Reading a minibinder interface, mutant by mutant

The starting design is a 94-residue helical minibinder that rests its first and third helices against loops of probable inactive acireductone dioxygenase 2 from Caenorhabditis briggsae. All structures here are computed, and every verdict comes from a predicted interface, not a measured affinity.

Target sequence: MQIWHMEPFPCGDRRLPHHVFPPKKITTTQLGALAGVQYYKVDLEDTASMKKRLSAVKTEKNVTFTDVFTVSETMLDFDDKMEQFYEAQTQKEDVISLVVEGTCYYDVEPEDDSWIRVQLEKGDLIVIPKGLSHRFTTTPQNFVKIQRFFSRKVEGTQG

Starting binder sequence: SEAFYERLQRSISKLANDVYNEMRAKLGDDEELDEDLFRARLAAAIEDYLRDNGLDGDPDVRDFSAAFADHLVADFMDFHNIGLERRRAAARAQ

In silico complex, binder last:
């Protein structure tokens, strides 16, 4: 996983690195301090270690279901979907994503118009806190397979 | 001023993007981008821009522009090479 401050007015393809100049790479500790984003390395080749790590995350984040999110340049309407994924958004729940194959960028916006780009690779698990503005794109590989983890609030029990 | 260097960066970024797209359009899907040629063409485009704007005599502007050009070349080379490997891998799978 690599993390850097983005240039304020990116020009060109969204999948360019868009490092701020001079470059400002930051650590996972700094990412946590700046944005409240958490990171875990998951060894996908060690099933026992992987299961232990994922079980701990599922318990801590009260995960109730998972899915697989795949982005591929062969998917229908790829260009339109890539534009949709890159729209800044917030979520009511933590965004919990584990990259199982390929690469992607998650960008987070802890301060207005101040983006931090997180490059994720196989085995990288990111937790973007609820309410934090973020967006998504692939790297120039145009492919990523992500296992996503969800917690659900019981909203239908309100009178 | 800070506003001036912001405008300078945006202008040079546009030049780099235009130079890359022009060179990329002349390459086949499996061809490498010549880094030295890209750097030289970007440098030429920046020199023309600075001269056209009366900035070519300012050593601080020239030094900044050269450093920023090297920064952009690294970004575009990384972008191109990842895309190149993707295209080569796709061709091998067919």
């Amino acid at each position: 996983m690599q993390i850097w401050h983005m240039e304020p007015f990116p020009c060109g393809d969204r999948r360019l690195p868009h490092h701020v100049f001079p470059p400002k790479k930051i650590t996972t500790t700094q990412l946590g301090a700046l944005a409240g984003v958490q990171y875990y390395k998951v060894d996908l080749e060690d099933t026992a270690s992987m299961k232990k790590r994922l079980s701990a995350v599922k318990t801590e984040k009260n995960v109730t279901f998972t899915d697989v999110f795949t982005v591929s340049e062969t998917m229908l309407d790829f260009d339109d979907k890539m534009e949709q994924f890159y729209e800044a958004q917030t979520q009511k729940e933590d965004v919990i994503s584990l990259v199982v194959e390929g690469t992607c960028y998650y960008d987070v916006e802890p301060e207005d118009d101040s983006w931090i780009r997180v490059q994720l690779e196989k085995g990288d698990l990111i937790v973007i806190p609820k309410g934090l503005s973020h967006r998504f794109t692939t790297t120039p590989q145009n492919f990523v397979k992500i296992q996503r983890f969800f917690s659900r609030k019981v909203e239908g029990t309100q009178g | 001023s800070e506003a001036f260097y912001e405008r300078l960066q945006r202008s040079i970024s546009k030049l780099a993007n235009d130079v890359y797209n022009e060179m990329r359009a002349k390459l086949g899907d499996d061809e490498e981008l010549d880094e030295d040629l890209f750097r030289a063409r970007l440098a030429a485009a920046i020199e023309d821009y600075l001269r056209d704007n009366g900035l070519d005599g300012d050593p601080d502007v020239r030094d900044f522009s050269a450093a920023f050009a090297d920064h952009l070349v690294a970004d575009f080379m990384d972008f191109h090479n990842i895309g190149l490997e993707r295209r080569r891998a796709a061709a091998r799978a067919q």

Helix 3 supplies most of the contact. Binder F64, F68 and H71 gather around target F21, while binder D75, F76 and F79 follow the target loop from D13 to H19. Farther along, binder I82 meets target P140 and Q141, and binder R86 forms a salt bridge with target E73. From helix 1, binder E6 and R10 lean on target F9. Each mutant alters the best binder so far, called the current lead, and is compared with it.

We begin with A67G in helix 3, where the alanine only grazes target F21. The prediction is that A67G strengthens binding. Glycine hardly reaches that ring either, but contacts shift elsewhere: binder Q9 gains hydrogen bonds to target E7 and the H19 backbone, and binder E6 meets target P8. Binder H71 lets go of target H19, and binder R86 of target Q141. Glycine usually destabilizes a helix, but removing the methyl group may let the binder settle differently. A67G is carried forward.

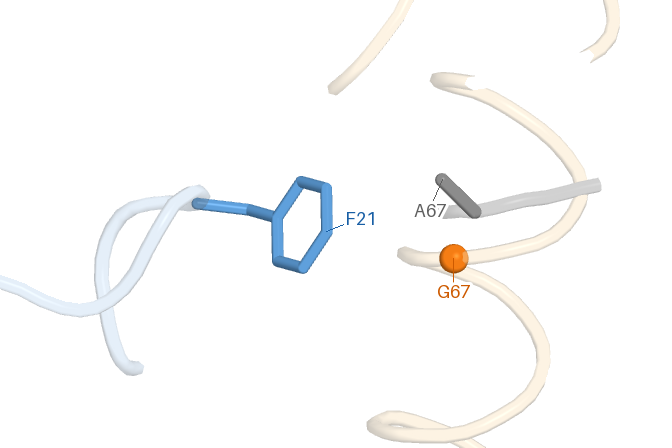
A67G beside target F21, with the old side chain in gray, the new in orange and the target in blue. In every panel, a dashed line is a polar contact in that particular model; the text goes by what most predictions agree on, which may be fewer bonds.

H71I replaces a histidine lying against target F21 and P23. It yields a binder predicted to grip slightly more firmly than the current lead. Isoleucine keeps both partners, and its hydrocarbon side chain probably suits these nonpolar rings better. Elsewhere, binder S13 meets target C11, and binder R86 comes near target R15, another positive charge. H71I joins the lead.

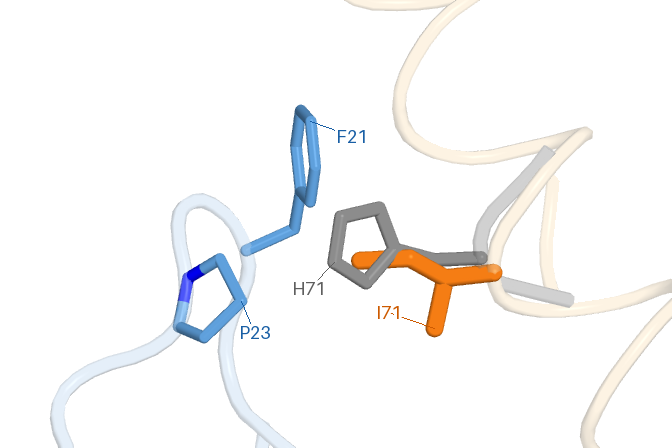
H71I with target F21 and P23.

K14R changes a helix 1 lysine that just brushes target C11. When it is introduced, predicted binding holds steady. Arginine makes equally little contact and keeps the charge, so the target probably sees little difference. The lead retains K14.

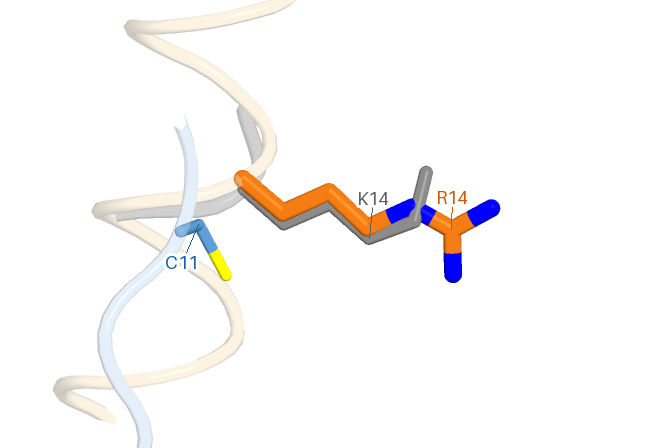
K14R beside target C11.

E6R reverses the charge of a helix 1 residue resting on target P8. The expectation from the model is that binding is essentially unchanged. Arginine rests on the same proline, suggesting that this contact depends little on charge. The mutation is set aside.

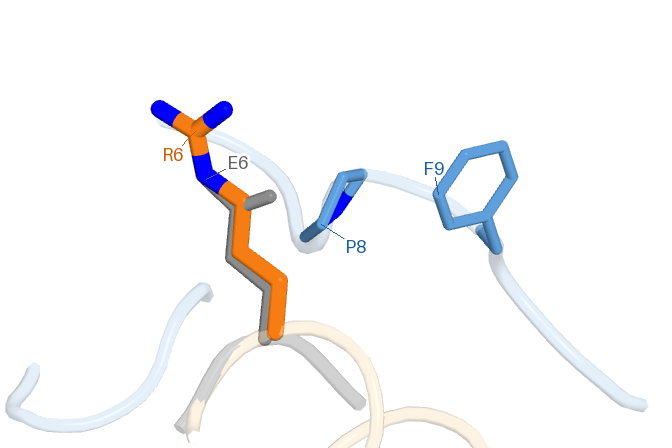
E6R with target P8 and F9.

F68L+F76Y alters two helix 3 phenylalanines, which touch target F21 and L16 respectively. The pair yields a slightly firmer modelled grip. Leucine still offers target F21 a nonpolar surface, and tyrosine keeps an aromatic ring on target L16. These contacts do not explain the gain, and neither mutation can be credited alone. Both enter the lead.

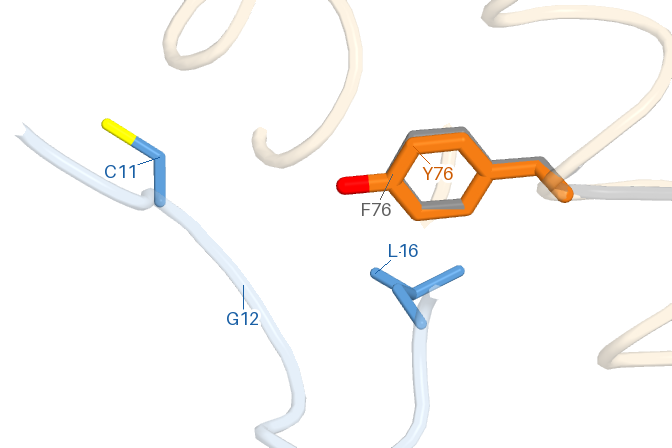
F76Y with target C11, G12 and L16.

Y76H+F79Y changes the tyrosine on target L16 and the phenylalanine spanning target D13, L16 and P140. With both introduced, computed binding stays about level. Both new rings keep those partners, and binder Y79 adds a hydrogen bond to target D13. Such a bond may only repay the cost of taking polar groups away from water, although the two mutations could also offset each other. Neither is kept.

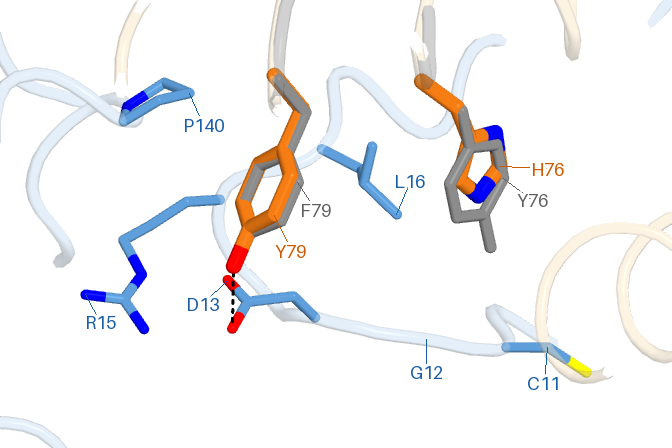
Y76H+F79Y with target residues including D13, L16 and P140.

F79L removes the aromatic ring that sits against target D13, L16 and P140. The prediction is that it leaves binding much as it was. Leucine reaches all three and target R15 too, while binder K14 and N17 replace S13 against target C11. Aromaticity seems unnecessary at position 79, but with no gain the lead keeps phenylalanine.

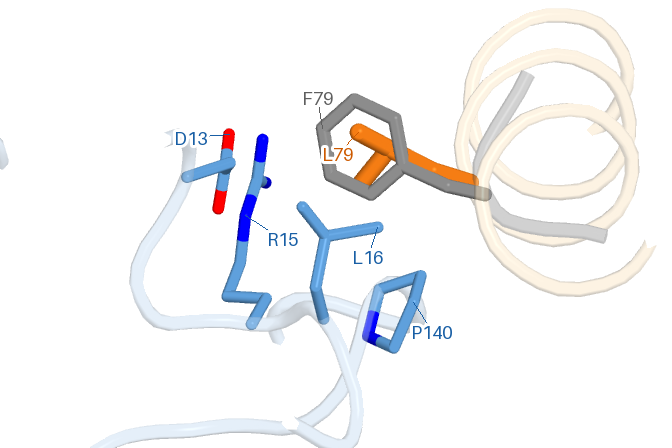
F79L among target D13, R15, L16 and P140.

D75V puts a nonpolar side chain in place of the helix 3 aspartate beside target P17. The resulting binder is predicted to hold on slightly less firmly. Valine still touches the proline, while binder R86 loses its packing against target E73 and its closeness to target R15. Valine branches near the backbone and fits helices poorly, which might disturb contacts farther along. D75 stays.

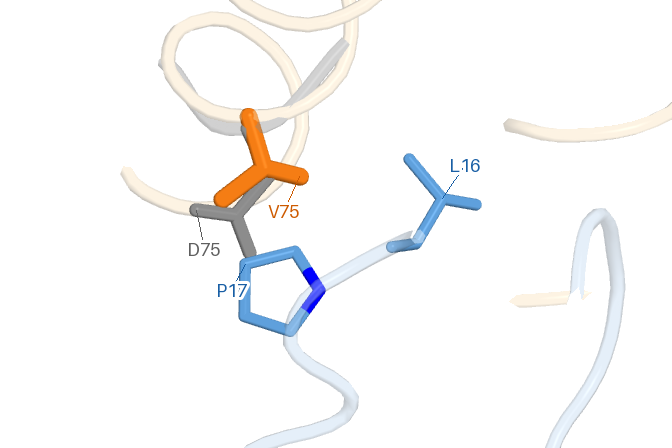
D75V with target L16 and P17.

E6Q+F79L combines changes to the glutamate on target P8 and the ring on target D13, L16 and P140. When the pair is added to the current lead, modelled binding barely moves. Glutamine keeps the proline contact, and leucine again adds target R15. Binder K14 replaces S13 at target C11, and binder N17 leaves target G12. The result agrees with the earlier tolerance at both positions, and the lead stands.

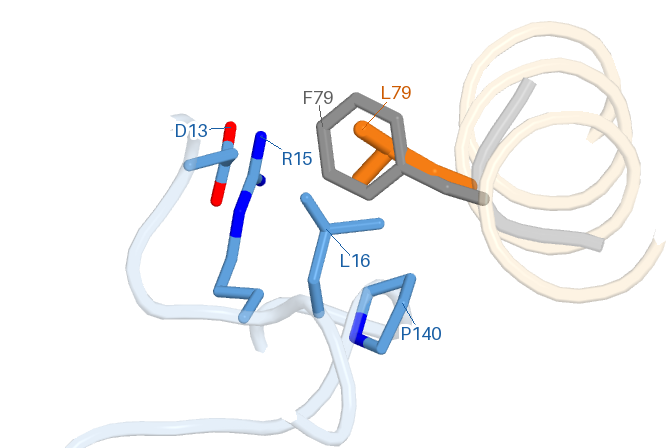
F79L, from E6Q+F79L, with target D13, R15, L16 and P140.

F79H places a smaller, more polar ring where phenylalanine meets target D13, L16 and P140. Binding is expected to remain about the same. Histidine keeps all three contacts. This patch mixes charged and nonpolar groups, which may be why it accepts such varied side chains. F79H is not adopted.

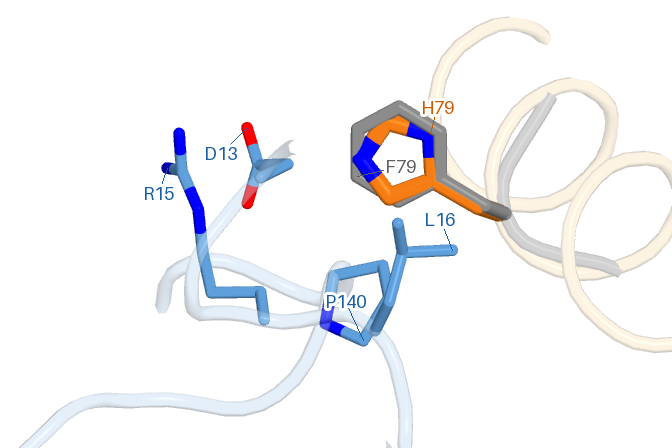
F79H among target D13, R15, L16 and P140.

L68F restores the original residue where leucine now touches target F21. It yields a binder predicted to grip about as firmly as the current lead. Phenylalanine meets the same ring, so either hydrophobic residue appears adequate, and the small gain from F68L+F76Y cannot be assigned to leucine alone. L68 remains.

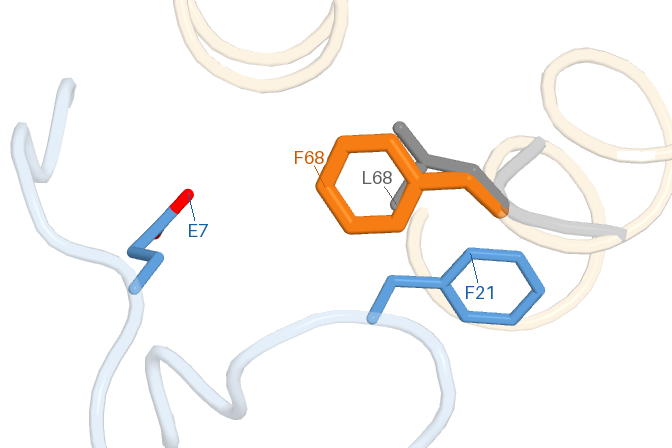
L68F with target E7 and F21.

R86H replaces the arginine that pairs with target E73, touches target N142 and hydrogen-bonds to the target P140 backbone, all while near target R15. When it is introduced, predicted binding declines slightly. Histidine only skims target E73 and Q141. Shorter and mostly uncharged, it loses the salt bridge and hydrogen bond, which probably outweighs any relief from charge repulsion. The lead keeps R86.

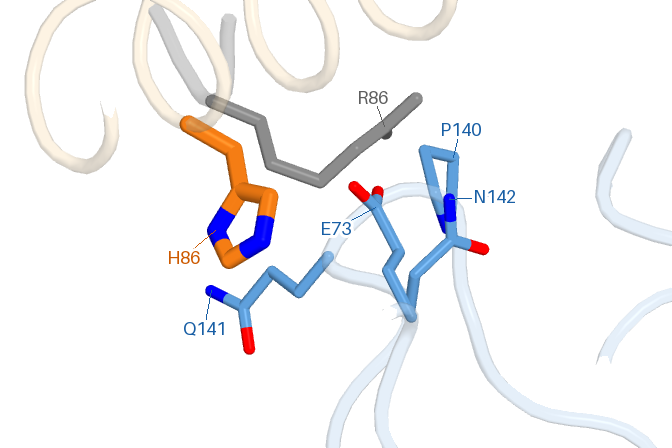
R86H with target E73, P140, Q141 and N142.

K14H+F64L changes the lysine grazing target C11 and a helix 3 phenylalanine set against target F21. The prediction is that the pair weakens binding. Leucine still touches target F21, and binder H14 and N17 now lie against target C11. However, binder Q9, S13 and N17 lose their respective contacts with target V20, C11 and G12. The tolerance of K14R hints that losing the aromatic ring is responsible, but neither mutation is tested alone. Both are dropped.

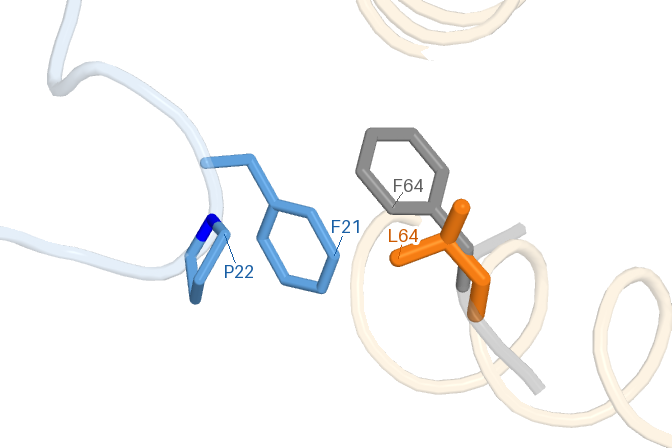
F64L with target F21 and P22.

K14R returns, now in a lead carrying F68L+F76Y, where the lysine still scarcely reaches target C11. It yields much the same modelled grip. Arginine again stays at the fringe of the interface, apparently with little to contribute, and is not retained.

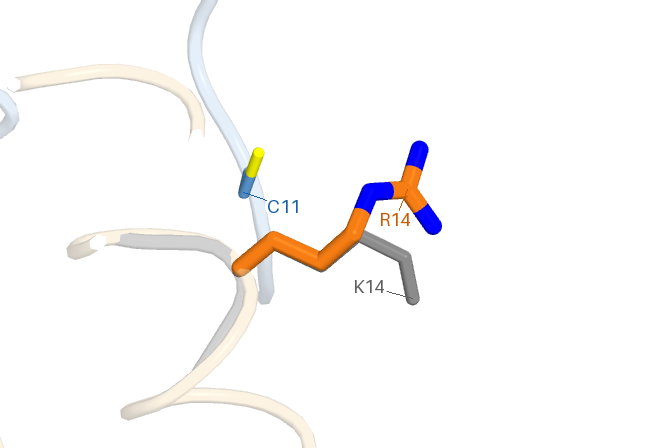
K14R next to target C11.

D75N+Y76F removes the charge beside target P17 and the hydroxyl from the ring on target L16. With these mutations in place, computed binding holds steady. Both contacts persist, and binder F79 gains target R15, while binder S13 and N17 leave target C11 and G12. Neither charge nor hydroxyl seems essential, and asparagine may be tolerated because, unlike valine, it preserves aspartate's shape and polarity. The lead is unchanged.

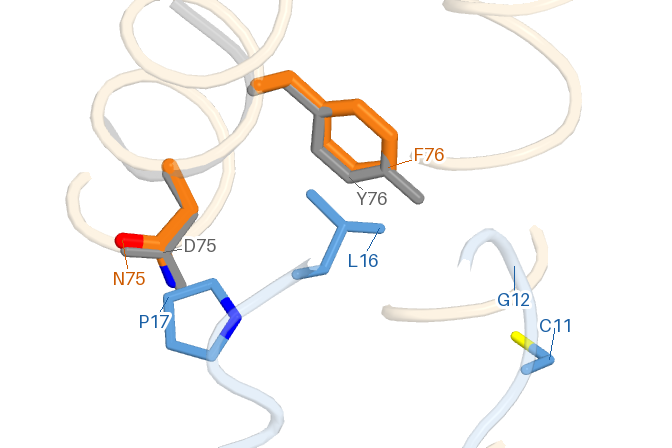
D75N+Y76F with target C11, G12, L16 and P17.

G67F installs a large ring where glycine makes only glancing contact with target F21. The model predicts that it weakens binding. Phenylalanine does press against target F21, but binder Q9 loses target V20. Together with A67G, this suggests that bulk here hinders the seating of the target loop against helix 1, so a new local contact can carry a cost elsewhere. G67 stays.

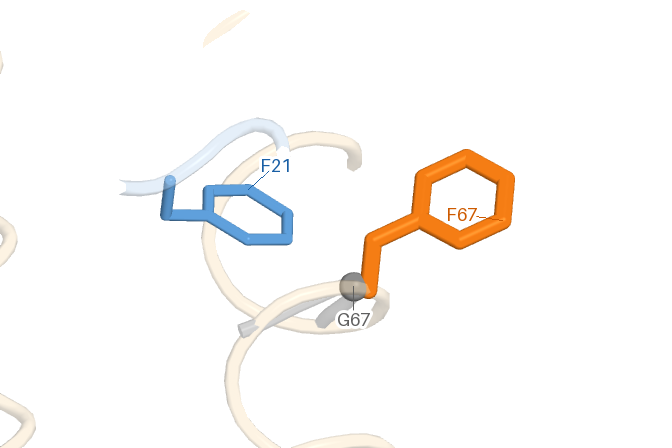
G67F beside target F21.

The best design overall is A67G+F68L+H71I+F76Y. It is predicted to bind far better than the starting design, and its interface is modelled with confidence.

Final binder sequence: SEAFYERLQRSISKLANDVYNEMRAKLGDDEELDEDLFRARLAAAIEDYLRDNGLDGDPDVRDFSAGLADILVADYMDFHNIGLERRRAAARAQ

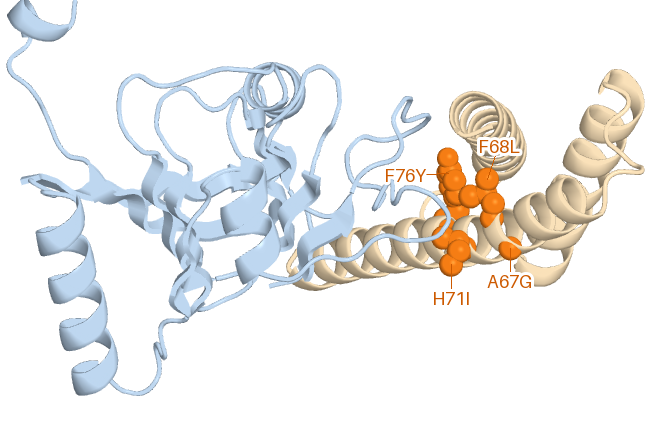
The whole final complex, with the target in pale blue, the binder in pale orange and side chains that differ from the start as orange spheres.

For this target, the predictions favor a nonpolar cradle around target F21, built from phenylalanine at binder position 64, leucine or phenylalanine at 68 and isoleucine at 71, with glycine leaving room at 67. In this arrangement, binder Q9 hydrogen-bonds to target E7 and the backbone of target H19 and F21, and lies against target V20. Q9 itself is never mutated, but both mutants with plainly weaker predicted binding lose that V20 contact.

Along the rest of helix 3, the predictions favor a small polar residue at 75 beside target P17, a ring at 76 on target L16, and arginine at 86 to reach target E73 and the P140 backbone. Binder position 79 accepts several sizeable side chains, and position 6 seems indifferent to charge. The choices to avoid, by these predictions, are bulk at 67, the K14H+F64L combination and, more mildly, valine at 75 or histidine at 86.